The starting design is a 71-residue minibinder with no reliably predicted way of sitting on its target, the KilA-N domain of the putative KilA-N domain-containing protein L33 from Acanthamoeba polyphaga mimivirus. Every structure and binding effect described here is computed, not measured.

Target sequence: RYTKCQYCDIYIIIDNENGYINITSLCSIISKKIGKEKTFKQWKKNKTSKEQVEEMAKLEKISEKKLFIDICSGPKKMQGKYIHPGLVTLVVHWISPEFAAKVSLWIEEW

Starting binder, the first lead: MDEDDLEILFPARGAPLEFSPSSLRRLAERRPRYVRNVFIVGMLLMDEDGASDEELRRAFRAFSEFVRRNL

Folding the sequences together gives this model.
Amino acid sequence: RYTKCQYCDIYIIIDNENGYINITSLCSIISKKIGKEKTFKQWKKNKTSKEQVEEMAKLEKISEKKLFIDICSGPKKMQGKYIHPGLVTLVVHWISPEFAAKVSLWIEEW
Amino acid sequence: MDEDDLEILFPARGAPLEFSPSSLRRLAERRPRYVRNVFIVGMLLMDEDGASDEELRRAFRAFSEFVRRNL
């Protein structure tokens, strides 16, 4: 049911039934790599993030609650919050504003 | 299985991150829906590992061209 996409010491856990990505584990892995604690709970509390969630729900034509799935049972390493893949990029840019600025400049160069 | 796909995009453990057209092709064949997500996370990690702006721009352009042709 679950698929891991690994990258060096990094992996992405995907729920194959809905295509959602375990953002709890991803944030934990990235936090260890960058040496700063950045959690999905922190991201979700931000005003900008709440607006982005609302807009994603409109684009997908579903309720905001359906963008997230809490999995609290089964194998411990597979538990956590799973999110719509479209939100992953937003979380990544929040984790590193410096990186987000670079991506913006690269897009302009296309 | 999945580790082979990720190593294709980042060809060696602990080595500086690089792109190759063959690595991107293998990733897209195995996990087409998530190529962009793997790429964006990988680029963040390259930046954190101290890759130069020129290296990052080159990787971004190569990925963009790859997506246009193959996805």

## Round 1: L6T

For the L6T variant, predicted affinity stays level with the starting design. The replacement puts a smaller, more polar residue in the binder's strand. Threonine generally suits strands, but neither version settles on the target clearly enough to reveal contacts. L6 stays.

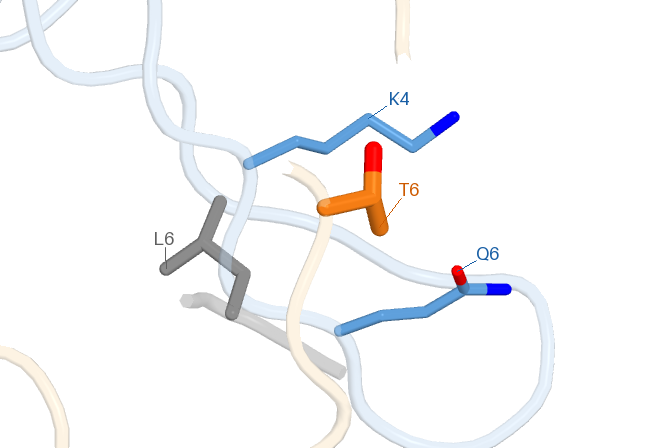
L6T near target K4 and Q6, with the old binder overlaid on the new pose, the old side chain gray, the new one orange and target residues blue. Throughout, dashed lines are the polar contacts of just the one model drawn; a bond that most other predictions lack is treated as absent in the text.

## Round 2: L45Y

L45Y versus the current lead: about equivalent in predicted binding. A leucine in the binder's second helix becomes a larger aromatic residue with a hydroxyl group. The binder's placement remains uncertain, so the fit of that ring cannot be judged, and L45 stays.

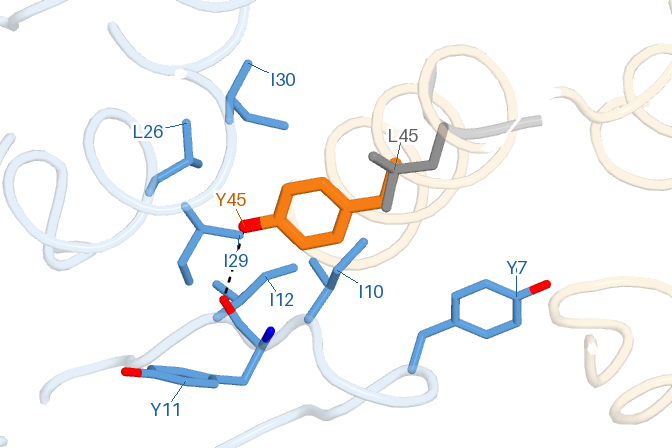
L45Y with target Y7, I10, I12, L26 and I30 among its neighbours.

## Round 3: E7K

If you make E7K, predicted binding stays put. This reverses a charge on the binder's strand, but neither version has a dependable position from which to identify a partner. The lead is unchanged.

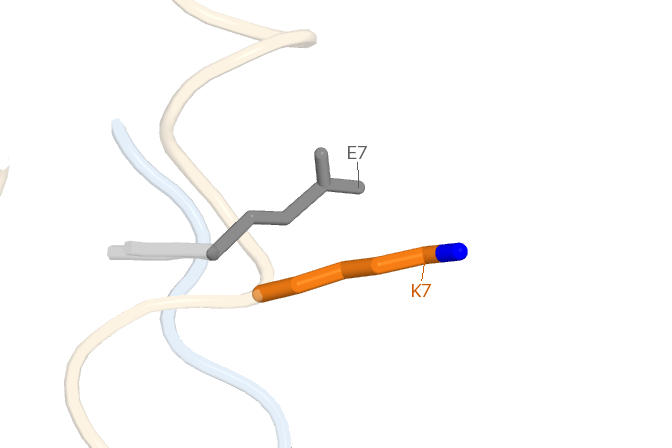
E7K, with the old binder overlaid on the new pose and no target residue near enough to draw.

## Round 4: N37A, D47S and S64V

The bottom line on N37A, D47S and S64V: predicted binding is essentially unaffected. The binder's second helix loses an amide and a negative charge, and its third gains a small hydrophobic group. How it docks is still unresolved, and the set is dropped.

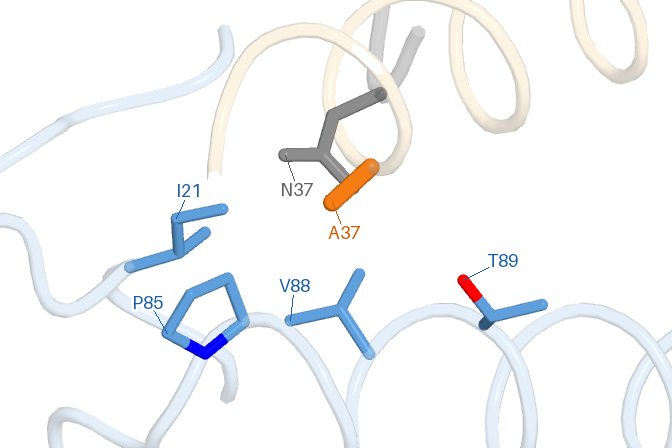
N37A near target I21, P85, V88 and T89.

## Round 5: L44F

With L44F, predicted affinity rises slightly over the current lead. The leucine version has no trustworthy placement, whereas F44, on the second helix, rests against target I30, V92, I95, S96 and F99. A broad aromatic ring plausibly suits this mostly hydrophobic patch and helps seat the binder. L44F is carried forward.

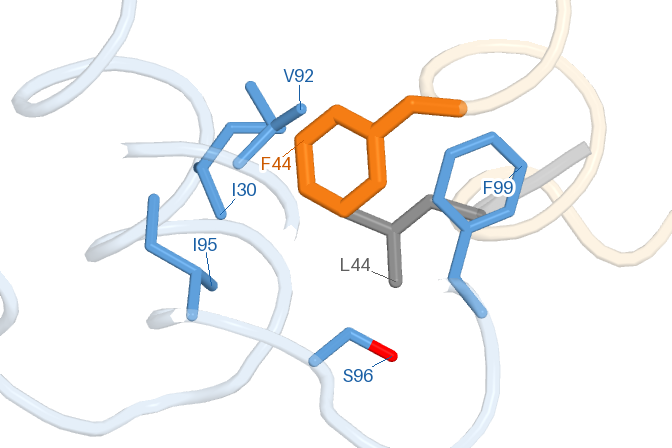
L44F among target I30, V92, I95, S96 and F99.

## Round 6: Y34A

Y34A against the current lead comes out about equal in modelled binding. The loop tyrosine lies against target G19 and P85, while alanine touches target I14 in a shifted pose. Binder D4 and L6 gain hydrogen bonds to the backbone of target R1 and Y2, but binder V38, I40 and F44 lose contact with target I14, F99 and I95, respectively. These changes may cancel. Y34 stays.

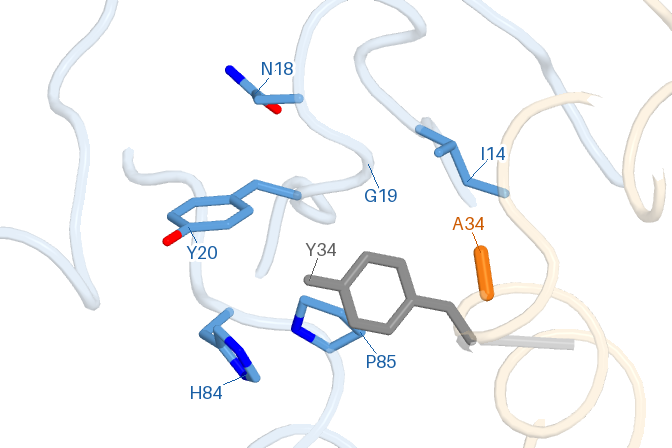
Y34A near target I14, G19, H84 and P85.

## Round 7: R31Q, R33K and F44M

If you make R31Q, R33K and F44M together, expected binding barely moves. In the binder's loop, Q31 gives up arginine's hydrogen bond to the backbone of target E17 and touches target I14 and G19. Binder K33, still positive, preserves the salt bridge with target E60.

Binder M44 reaches target I30, V92 and F99 but no longer I95 or S96, while binder D4 gains hydrogen bonds. Methionine may be a workable hydrophobic substitute, though it is not tested alone. None of these is kept.

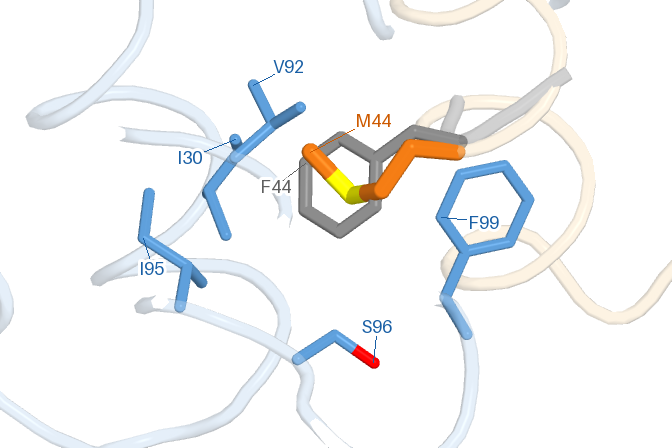
F44M among target I30, V92, I95, S96 and F99.

## Round 8: R31H

The verdict on R31H: improved predicted binding. Arginine hydrogen-bonds to the backbone of target E17 and touches N18 and G19; histidine instead lies against target I14, N16 and G19. Its compact ring may fit this surface better than a long, flexible side chain. The gain comes despite binder S64 losing its packing against target W110, and R31H joins the lead.

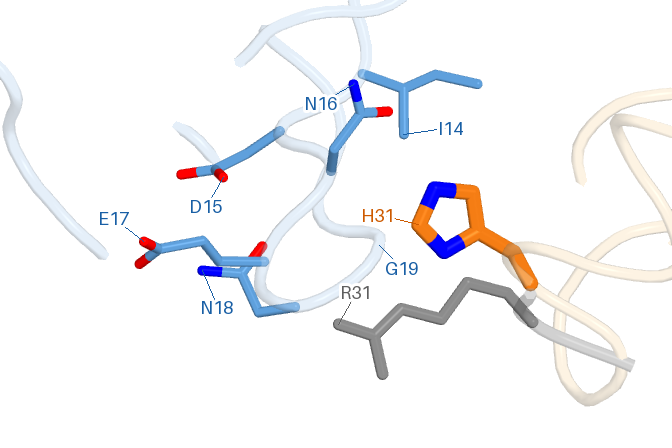
R31H beside the target stretch from I14 to G19.

## Round 9: L17F, S23E and S64V

For the variant with L17F, S23E and S64V, predicted affinity falls below the current lead's. Binder loop residue L17 has no lasting partner, whereas F17 meets target C5, Q6 and Y7. Position 23, in the first helix, makes no stable contact either way. At binder position 64, a hydrogen bond to target W110 becomes nonpolar packing.

The pose shifts, and binder Y34 and N37 lose their packing against target P85, which may account for the decline. No single replacement can be blamed, and the lead stands.

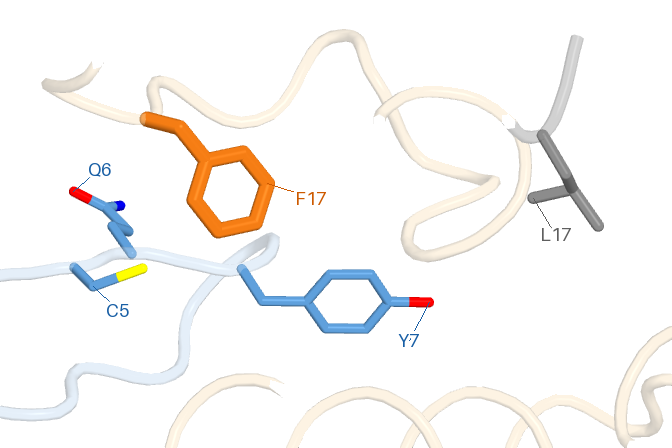
L17F near target C5, Q6 and Y7, with the old binder overlaid on the new pose.

## Round 10: L17F, N37A and S64V

L17F, N37A and S64V versus the current lead: weaker predicted binding. F17 gains contact with target Y7, and V64 again trades a hydrogen bond for packing against target W110. In the second helix, A37 still touches target P85 but cannot make asparagine's hydrogen bond to target T89. That loss is a possible cause, though the combination does not isolate it. The set is discarded.

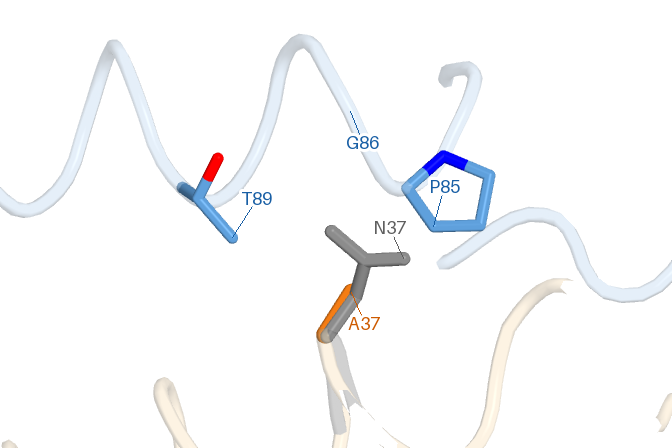
N37A near target P85, G86 and T89.

## Round 11: L17F, S64V and R69E

If you make L17F, S64V and R69E, predicted binding goes up slightly. V64 leans on target W110 in place of serine's hydrogen bond. Binder positions 17 and 69, the latter in the third helix, have no persistent target contact before or after. Elsewhere, binder L6 gains packing with target Y11, and binder L9 forms a backbone hydrogen bond with target Q6.

L17F and S64V also appear in both preceding variants, so the accompanying replacement seems to matter, although direct contacts offer no explanation for a benefit from R69E. All three are carried forward.

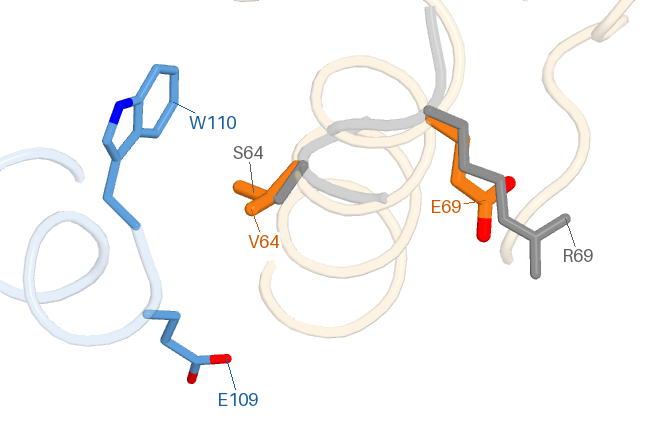
S64V and R69E with target E109 and W110.

## Round 12: V41G

The bottom line on V41G: far poorer predicted binding. Valine, in the second helix, nestles against target I12 and L26, while glycine only grazes I12. The binder's strand also rearranges, with D5 losing backbone hydrogen bonds to target Y2 and K4 as new contacts form with target R1 and T3. Removing the side chain probably leaves a hydrophobic gap, and glycine's flexibility may also loosen the helix. V41 stays.

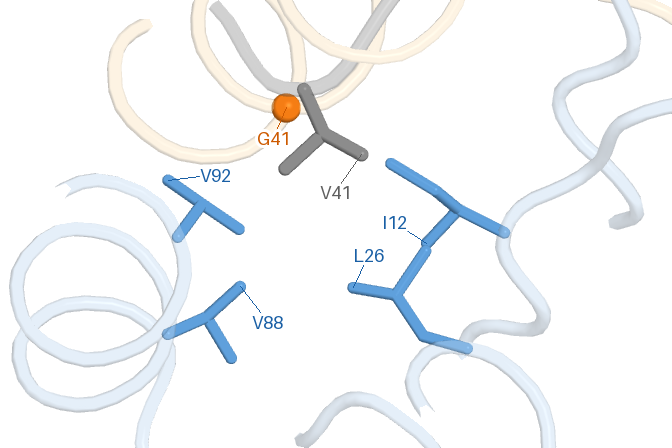
V41G near target I12, L26, V88 and V92.

## Round 13: E29K, Y34A and N37A

With E29K, Y34A and N37A, computed affinity stays roughly level with the current lead. Position 29, in the first helix, has no regular partner in either form. A34 retains contact with target G19 but loses H84 and P85, while A37 loses the hydrogen bond to target T89 and touches P85 and V88.

New packing, including binder V38 against target I12, may compensate. The bond to target T89 therefore looks dispensable here, which cautions against blaming round 10 on its loss alone. The lead is unchanged.

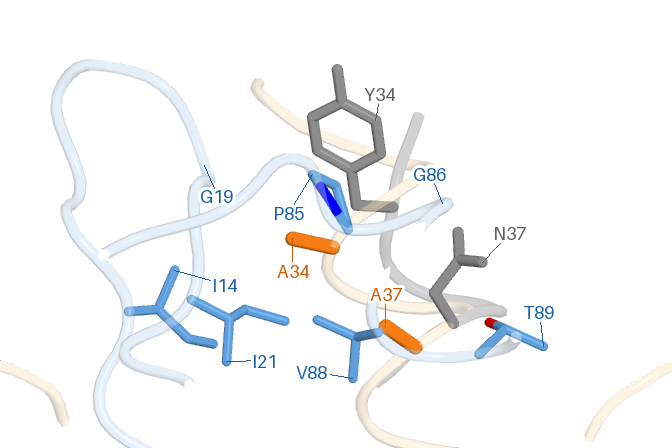
Y34A and N37A near target G19, P85, V88 and T89.

## Round 14: D2F

D2F versus the current lead: stronger predicted binding. Neither aspartate nor phenylalanine holds a consistent target contact from this loop at the binder's N-terminus, although binder I8 gains packing against target Q6. Removing a charge from an acidic stretch might help the adjoining strand settle, but the contacts leave the gain largely unexplained. D2F is kept.

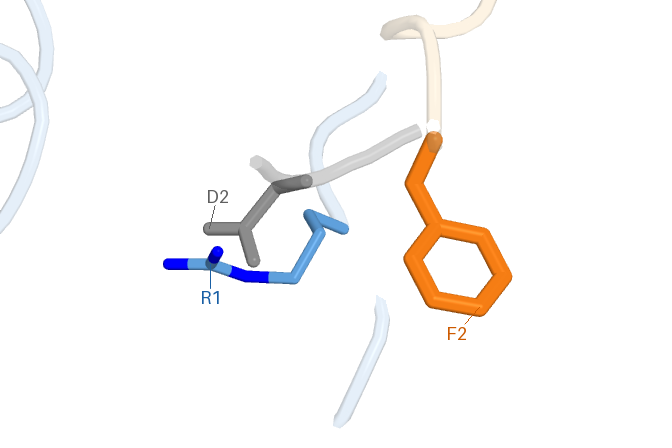
D2F near target R1, with the old binder overlaid on the new pose.

## The resulting design

The best design overall carries D2F, L17F, R31H, L44F, S64V and R69E. It is predicted to bind far better than the start, with moderate confidence in the modelled interface.

Final sequence: MFEDDLEILFPARGAPFEFSPSSLRRLAERHPRYVRNVFIVGMFLMDEDGASDEELRRAFRAFVEFVRENL

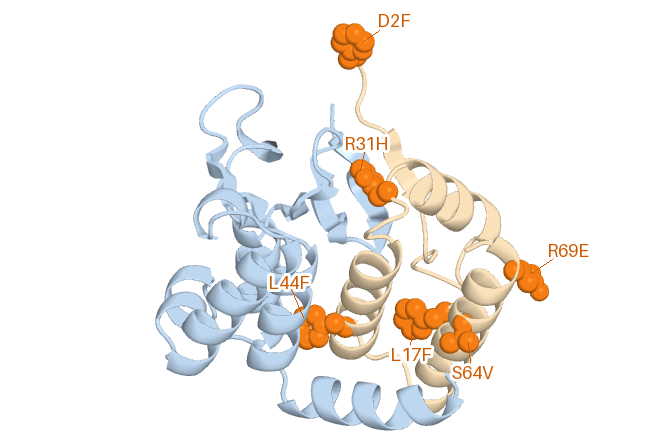
The whole final complex, with the target pale blue, the binder pale orange and side chains that differ from the start as orange spheres.

## What this target wants

The predictions favor a hydrophobic face on the binder's second helix. The clearest evidence is for valine at 41, against target I12 and L26, and a large nonpolar residue such as phenylalanine at 44, against target I30, V92 and F99. Binder I40, M43 and L45 extend that face, while L56, F60 and V64 cover the target's W106 and W110 patch.

Around this core, the favored design pairs the backbone of binder residues 5 to 10 with target residues 2 to 8 and places histidine at 31 against target I14 and N16. Binder R33, D47, D49 and R61 form salt bridges with target E60, K102, K33 and E109, respectively, though none is tested alone. Binder positions 34 and 37 appear more forgiving, accepting alanine in some settings without an overall gain.

Above all, the predictions argue against glycine at binder position 41. They also disfavor combining L17F and S64V with either S23E or N37A, even though those variants add contacts along the target's N-terminal stretch.